# Minibinder variants against a Micromonosporaceae DUF3168 domain-containing protein

Target sequence: MTVYVQPDVDAALVVYLTAHPALAPLHSGRVGTRLAPGSAPAVRTSSLGGAYAWPWESTPEFQIEWWGGDQAAASRLARTGEAALYGLLGPITGGWITALDIPLSMLWSPDETSGRARYLTQVQLTVNPEGST

Starting minibinder: QNFSMAGAKTRAEKRRVLAEALKELRKSAAELKRDYEESGSSGSPAAKESEEKYLNAYRQLRRLYREYQAQ

Predicted starting complex, target first:
Amino acid sequence: MTVYVQPDVDAALVVYLTAHPALAPLHSGRVGTRLAPGSAPAVRTSSLGGAYAWPWESTPEFQIEWWGGDQAAASRLARTGEAALYGLLGPITGGWITALDIPLSMLWSPDETSGRARYLTQVQLTVNPEGST
Amino acid sequence: QNFSMAGAKTRAEKRRVLAEALKELRKSAAELKRDYEESGSSGSPAAKESEEKYLNAYRQLRRLYREYQAQ
């Protein structure tokens, strides 16, 4: 009996964005599912759920927040980050990211409370879990 | 469909082999969905055969990717 356990895509996404050589100089390691404190550039990812109608395939969706100290910094991080997302295709622990779609690109959405600059991206991944007996 | 790096000499040619193996995986996943829908159950002979085809496509892609990364 084959068991298809969903890989930890949330973690894989954070690891990828943290280590990406074009992004690391921009965010200085300030990447996670919780927003790093302070006004320096940062990346926050949030799971939006997704379809899981078949054991061998899921379509998890994520929101990615690209924060900057000003709009120019947020824009540079966001544009670089969206380009880097296309490198997600490939193996991850426990499965394979086989497709990527960006239904929402470069949405200007500053935080009204803090006044911090932020762009949003929404990404949908297709993930094929590794089967195990 | 069986794919091989044996005739691919450049990284671009090897990437094309990987792309074809990925397309085969996606095709086999779609066929498996179809056979599940038609059979109404994961236990049918048709769905089980399609599942083996899917698993073989996944293993092939993984093997080729490891070969590619070893270059």
């Amino acid at each position: 009996m084959t068991v298809y356990v969903q890989p930890d895509v949330d973690a894989a996404l954070v690891v990828y964005l943290t280590a990406h050589p074009a992004l690391a100089p921009l965010h200085s390691g300030r990447v996670g599912t919780r927003l790093a404190p302070g006004s320096a550039p940062a990346v926050r990812t949030s799971s939006l759920g997704g379809a899981y109608a078949w054991p061998w395939e899921s379509t998890p969706e994520f929101q990615i927040e690209w924060w900057g100290g000003d709009q120019a910094a947020a824009s540079r991080l966001a544009r670089t980050g969206e380009a880097a997302l296309y490198g997600l295709l490939g193996p991850i622990t426990g499965g394979w990211i086989t497709a990527l779609d960006i239904p929402l690109s470069m949405l200007w959405s500053p935080d009204e409370t803090s006044g911090r600059a932020r762009y949003l991206t929404q990404v949908q991944l297709t993930v094929n879990p590794e089967g195990s007996t | 469909q069986n794919f091989s790096m044996a005739g691919a000499k450049t990284r671009a040619e090897k990437r094309r082999v990987l792309a074809e193996a990925l397309k085969e995986l996606r095709k086999s996943a779609a066929e498996l969905k179809r056979d599940y829908e038609e059979s109404g159950s994961s236990g049918s002979p048709a769905a089980k055969e399609s599942e083996e085809k899917y698993l073989n496509a996944y293993r092939q892609l993984r093997r080729l990717y490891r070969e590619y990364q070893a270059q």

All structures and binding effects here are computed predictions, and experiments could show something different.

## The target's strand residues and Trp56

The first variant, made with the starting design as the template, carries L22F. Leu22, in the binder's first helix, rests against Thr98 on a target strand. Basically, L22F pushes predicted binding sharply downward. The model cannot place the variant reliably, so its contacts are unknown. A rigid phenyl ring may be too bulky for this spot.

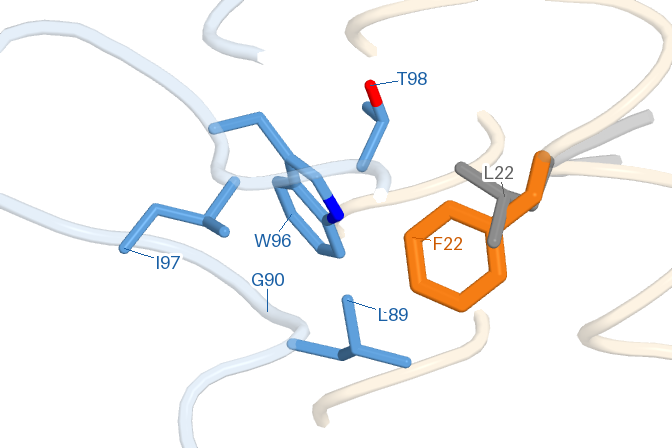
L22F near target Leu89, Trp96, Ile97 and Thr98, with the old side chain in gray, the new one in orange and target residues in blue. Here and below, any dashes link polar atoms that lie close in one sampled model; the text goes by what most predictions agree on, which may be fewer bonds.

The next variant combines L32F, Y58R and L61D. Leu32, in the first helix, touches target Trp56. In the second helix, Tyr58 lies against target Gly95, Trp96 and Glu130, and Leu61 also meets Trp96. The model's read on this combination is a large loss in affinity. No dependable complex emerges. Putting charges beside the Trp96 ring could be costly, but the three mutations cannot be judged separately.

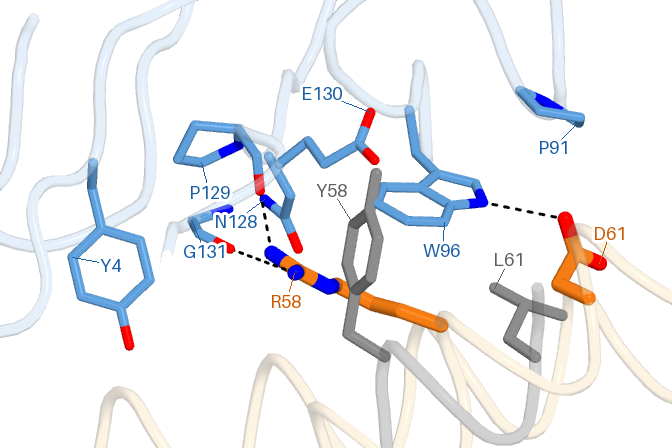
Y58R and L61D, with target Trp96, Asn128, Pro129 and Glu130.

L32A trims the leucine that touches target Trp56 to a methyl group. Placed in the template, it shifts predicted binding favorably, and this variant becomes the new template. Ala32 still touches Trp56. Binder Leu25 now reaches target Asn128, while binder Arg26 meets target Thr98 and forms a salt bridge with Glu57. The smaller side chain probably lets the first helix settle more closely against the target.

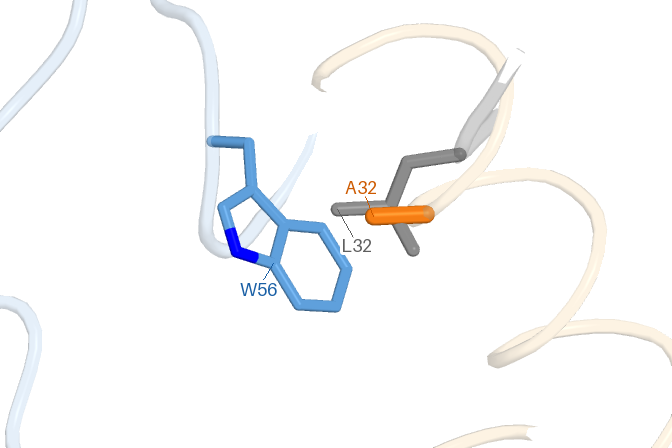
L32A beside target Trp56.

## Around the target's Trp96, Thr98 and Glu57

L61Q puts a polar amide in place of the binder leucine that leans on target Trp96. In this variant, the modelled association is far weaker than in the template. Its position on the target is uncertain. Glutamine is close to leucine in size, so the likely cost is the loss of a well-shaped nonpolar surface against the indole ring.

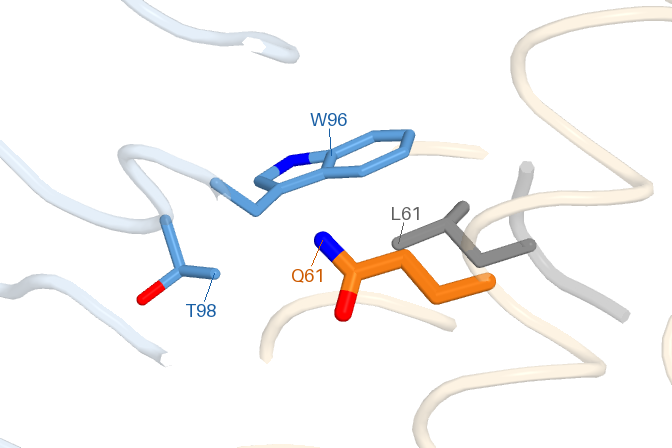
L61Q with target Trp96 and Thr98.

R26E reverses the charge of the binder arginine that pairs with target Glu57 and touches Thr98. The mutation drives expected binding steeply down, and the model finds no convincing way to dock the variant. Glutamate cannot keep the salt bridge and would presumably repel Glu57.

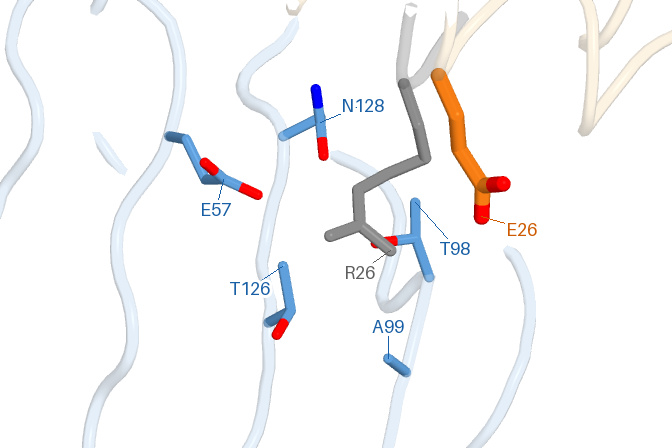
R26E with target Glu57, Thr98, Thr126 and Asn128.

L61T returns to the binder leucine beside target Trp96, this time with a short, branched side chain bearing a hydroxyl. The computed result is a large drop in affinity. Again there is no trustworthy bound structure. Threonine would cover less of the ring than leucine does, and it is also less favorable in a helix.

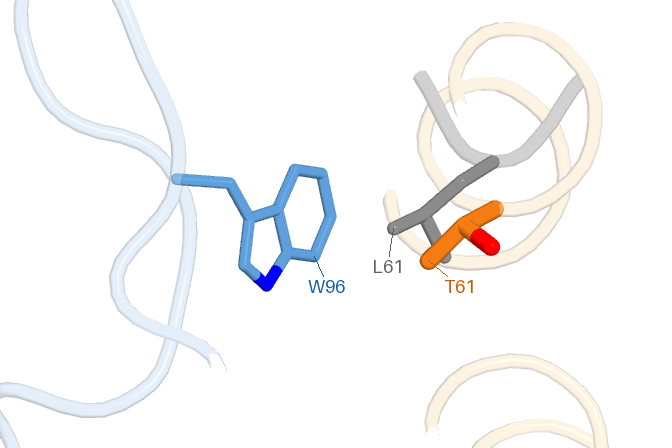
L61T beside target Trp96.

Another variant joins L25V, E51D and L61F. Binder Leu25 touches target Asn128, and Leu61 touches Trp96. Glu51, in the second helix, hydrogen-bonds to target Tyr4 and lies against both Tyr4 and Trp56. Together these mutations shift predicted binding very unfavorably.

Val25 and Phe61 keep their partners. Asp51 hydrogen-bonds to target Thr2, Tyr4 and Trp56, and both it and binder Ser42 touch target Met1. However, binder Arg26 leaves Thr98, and Tyr58 loses its hydrogen bond to the backbone of target Gly95. A poorer fit along the strands may outweigh the new bonds, though no single mutation can be blamed.

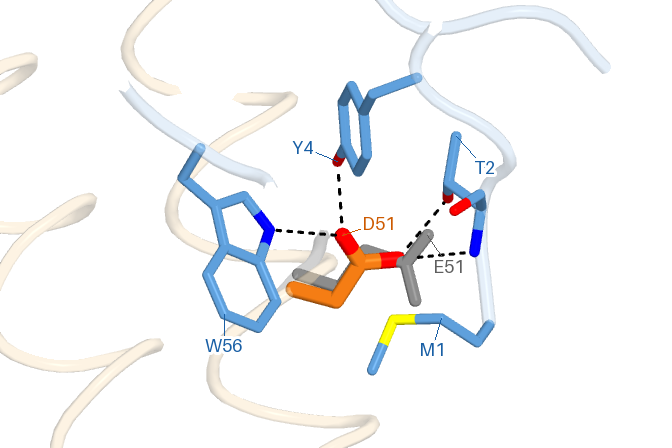
E51D with target Met1, Thr2, Tyr4 and Trp56.

L22V shortens the binder side chain resting on target Thr98. The variant is predicted to hold the target much more weakly than the template does. The model settles on no reliable arrangement, so contacts cannot explain why so modest a change costs so much in this background.

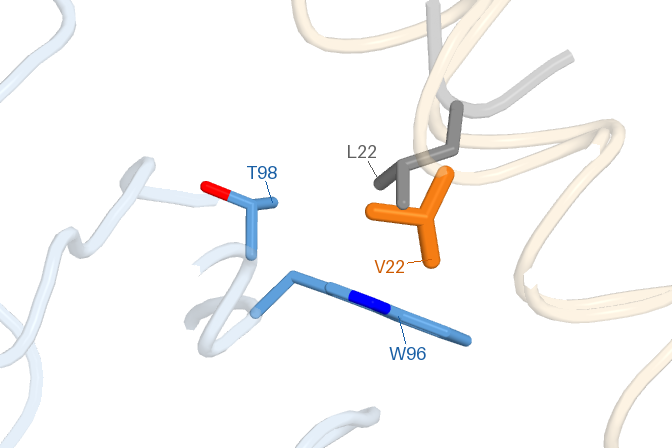
L22V with target Trp96 and Thr98.

## The second helix and the target's chain ends

A32V, Y54M and Y58K come as a set. Binder Ala32 touches target Trp56. Binder Tyr54 lies against target Tyr4 and Trp56 and hydrogen-bonds to the Pro129 backbone. Binder Tyr58 bonds to the target's Gly95 backbone and covers Gly95, Trp96, Pro129 and Glu130. The set sends modelled binding far downward.

Val32 and Met54 keep the aromatic neighbors, but Met54 makes no backbone bond. Lys58 instead bonds to target Asn128 and the Pro129 backbone. The binder gains contacts through Leu22 and Leu25, yet loses the Arg26 salt bridge and the contact between its Tyr65 and target Trp96. This suggests that the helices sit differently, with the cause unresolved among the three mutations.

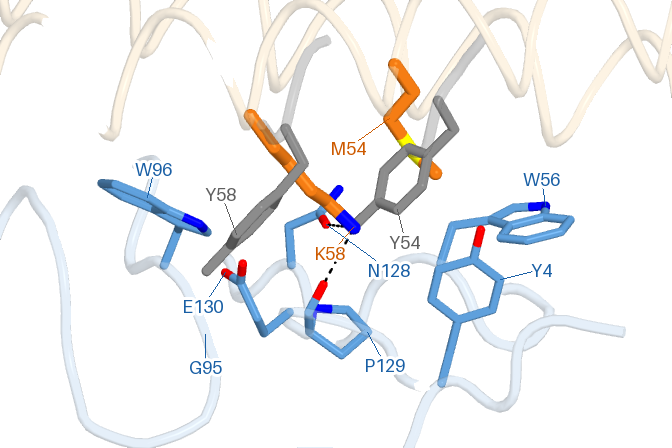
Y58K and Y54M with target Tyr4, Trp56, Trp96, Asn128 and Pro129.

E51D now appears alone, shortening the binder glutamate that bonds to target Tyr4 and touches Trp56. The model reads it as a gain in affinity, and it is carried into the template. Asp51 hydrogen-bonds to target Thr2, Tyr4 and Trp56 and touches Met1, while binder Lys33 gives up a contact with target Ala53. The shorter side chain seems to hold its carboxylate where the N-terminal segment and Trp56 can share it. The earlier loss with L25V and L61F therefore probably involves one or both of those mutations.

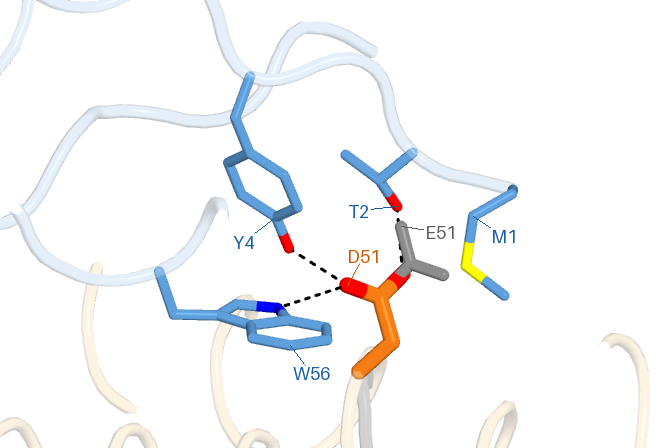
E51D among target Met1, Thr2, Tyr4 and Trp56.

The following variant has A32K, K33L and Y54F. In the first helix, Ala32 meets target Trp56 and Lys33 meets target Trp54. Binder Tyr54 touches target Tyr4, Trp56 and Asn128 and bonds to the Pro129 backbone. Placed in the template, the three shift computed binding heavily for the worse. No credible complex is found. Lysine may crowd Trp56, and phenylalanine lacks the hydroxyl needed for a side-chain hydrogen bond, but neither effect is isolated.

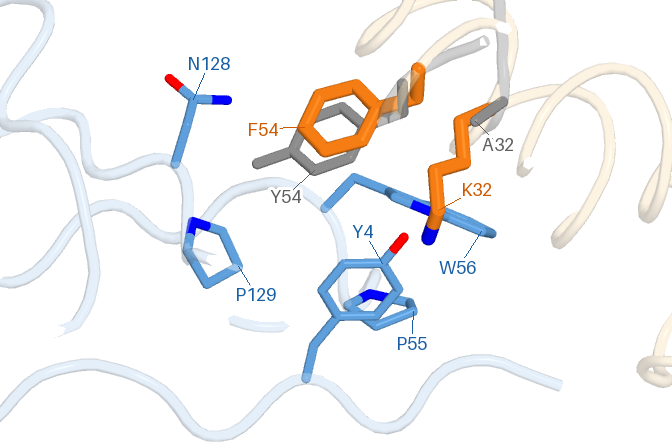
Y54F and A32K, laid onto the template's pose, with target Tyr4, Trp56, Asn128 and Pro129.

Y54I changes only the binder tyrosine that sits among target Tyr4, Trp56, Asn128 and Pro129. This variant's predicted grip is far weaker than the template's, and its placement is unresolved. Isoleucine is hydrophobic, but it has neither the flat ring nor the hydroxyl that probably lets tyrosine serve aromatic and polar partners at once.

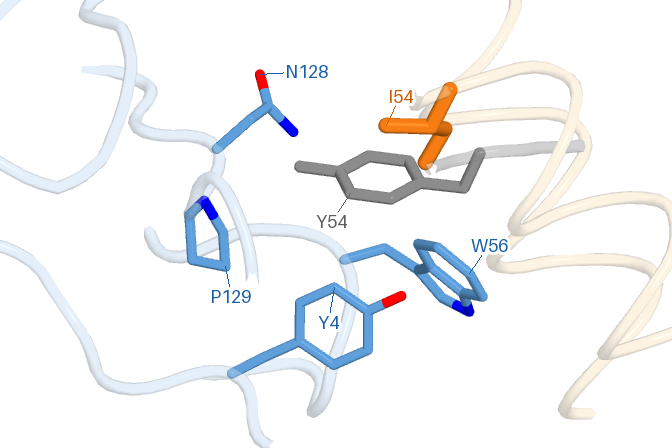
Y54I with target Tyr4, Trp56, Asn128 and Pro129.

Y58M replaces the binder tyrosine that covers target Gly95, Trp96, Pro129 and Glu130 and bonds to the Gly95 backbone. The mutation pushes expected binding downward. Met58 touches only target Asn128 and Glu130, while binder Arg62 picks up hydrogen bonds to the backbone of target Ile92 and Gly95. These apparently do not make up for losing a broad ring against Trp96 and Pro129.

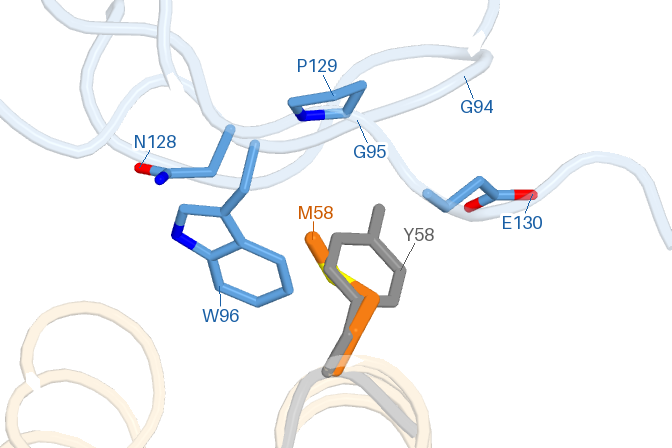
Y58M with target Gly95, Trp96, Asn128, Pro129 and Glu130.

## Around the target's Trp54 and Trp56

L22V, Y36F and K48E are combined next. Binder Leu22 touches target Thr98, and Tyr36, in the first helix, touches target Trp54 and Trp56. Lys48, in the second helix, has no lasting contact with the target. The model's verdict is a gain in affinity, and all three mutations enter the template.

Val22 stays on Thr98, Phe36 keeps only Trp56, and Glu48 also lacks a stable partner. Binder Arg26 now lies against target Glu57, and binder Tyr54 adds a hydrogen bond to the Trp56 backbone, hinting at a snugger fit. No one mutation can take the credit. L22V alone was predicted to be very damaging in an earlier template, so its effect seems to depend on the surrounding sequence.

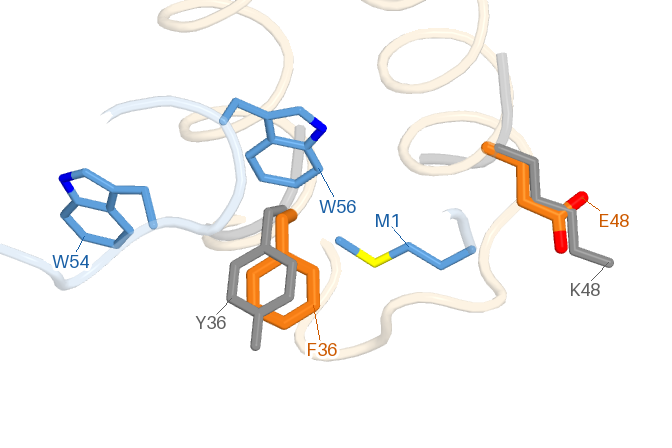
Y36F and K48E with target Met1, Trp54 and Trp56.

Y54A removes the ring of binder Tyr54, which touches target Tyr4, Trp56 and Asn128 and bonds to the backbone of Trp56 and Pro129. In the template, it causes a large unfavorable shift in predicted binding. The model cannot seat the variant with any certainty. As with isoleucine, the likely cause is the joint loss of aromatic contact and hydrogen bonding.

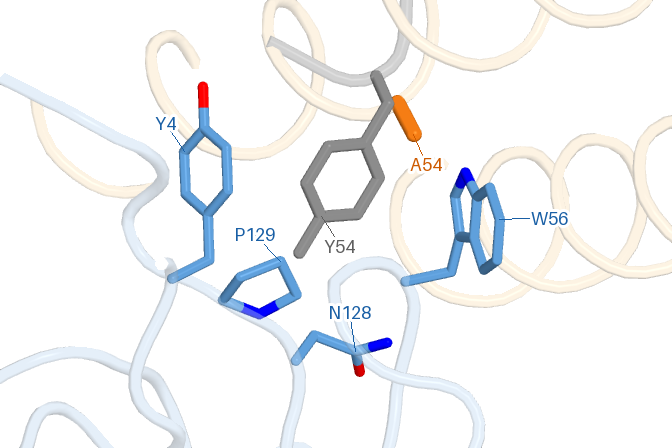
Y54A with target Tyr4, Trp56, Asn128 and Pro129.

K33M removes the charge from the binder side chain lying along target Trp54. The modelled association is about as strong as in the template, which is kept. Met33 touches both target Trp54 and Trp56, while binder Tyr54 loses its bond to the Trp56 backbone. The long nonpolar stem that lysine and methionine share probably matters more here than the charge.

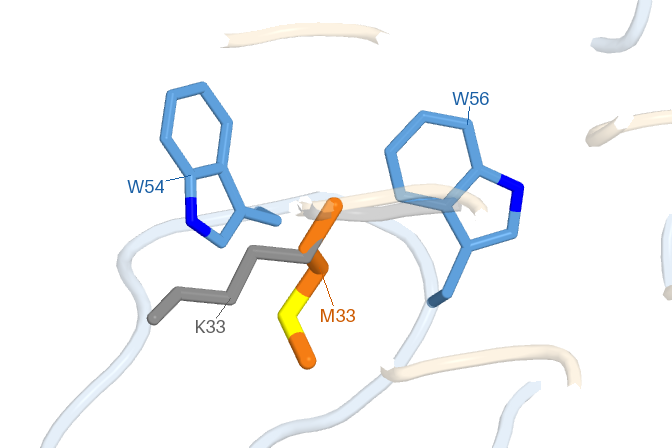
K33M beside target Trp54 and Trp56.

D51W swaps a large indole for the binder aspartate that hydrogen-bonds to target Thr2, Tyr4 and Trp56. It pushes computed binding a long way down. Trp51 touches target Pro55, Trp56 and Gly131 but keeps none of those bonds. Binder Lys33 gains contacts with target Ala53 and Trp56, while binder Tyr54 loses Tyr4, Asn128 and its Trp56 backbone bond. The bulky ring appears to break up the polar network and disturb the nearby tyrosine.

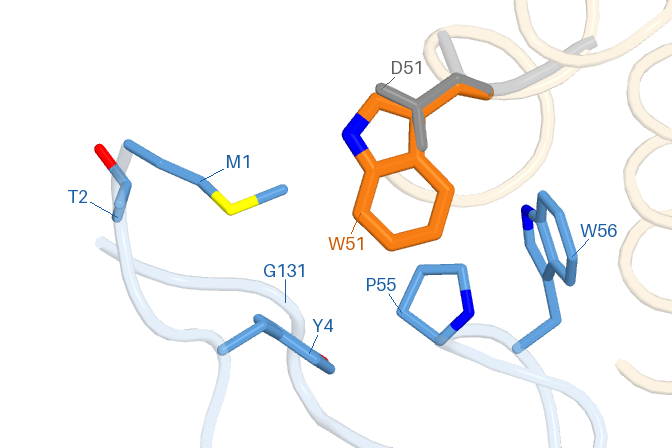
D51W with target Thr2, Tyr4, Pro55, Trp56 and Gly131.

V22L, A29M and K33S all lie in the binder's first helix, where Val22 touches target Thr98, Ala29 touches Trp56 and Lys33 touches Trp54. The prediction for this trio is a large loss in affinity.

Leu22 keeps Thr98, Met29 reaches target Trp56 and Asn128, and Ser33 only grazes Trp56. Binder Arg62 gains a contact with target Trp96, but Arg26 parts from Glu57 and Asp51 loses its bond to the Thr2 backbone. Methionine may prop the helix away, and serine seems too short for Trp54, although this variant cannot separate the effects.

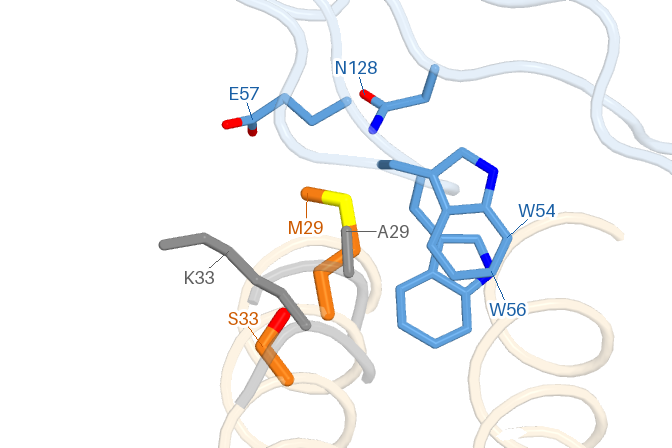
A29M and K33S with target Trp54, Trp56, Glu57 and Asn128.

## The resulting interface

The best design overall carries L22V, L32A, Y36F, K48E and E51D. It is predicted to bind far better than the starting design, and its interface is modelled with confidence.

Final sequence: QNFSMAGAKTRAEKRRVLAEAVKELRKSAAEAKRDFEESGSSGSPAAEESDEKYLNAYRQLRRLYREYQAQ

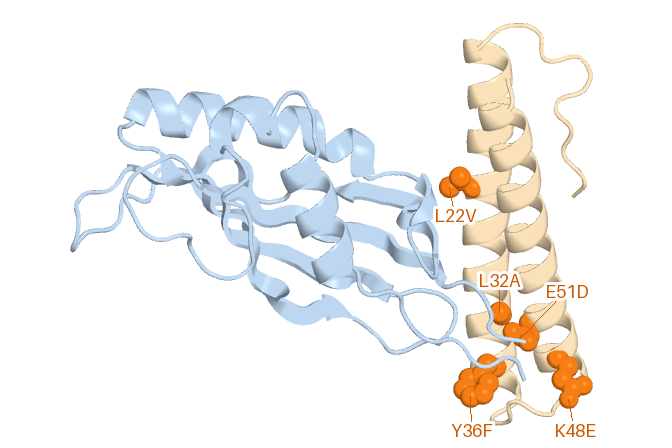
The final complex, with the target in pale blue, the binder in pale orange and side chains that differ from the start as orange spheres.

The predictions favor a binder built around the target's Trp56 and Trp96. Facing Trp56, alanine is preferred to leucine at binder position 32, alongside Ala29 and Phe36. Position 33 suits a long side chain against target Trp54, with lysine and methionine performing alike. Facing Trp96, the model favors Leu61 and Tyr58, with Tyr65 adjoining them.

Binder Tyr54 links target Tyr4 and Trp56 to Asn128 and Pro129, and tyrosine's combination of ring and hydroxyl appears important at both positions 54 and 58. Position 51 favors a short acidic side chain that can bond to target Thr2, Tyr4 and Trp56. Position 26 favors arginine opposite target Glu57, and binder Arg62 makes a similar pairing with Glu130. Position 22 takes an aliphatic side chain against target Thr98, with the choice of leucine or valine depending on context.

The predictions argue against bulky rings at binder positions 22 and 51, an acid at 26, polar side chains at 61, and replacing the tyrosine at 54 or 58.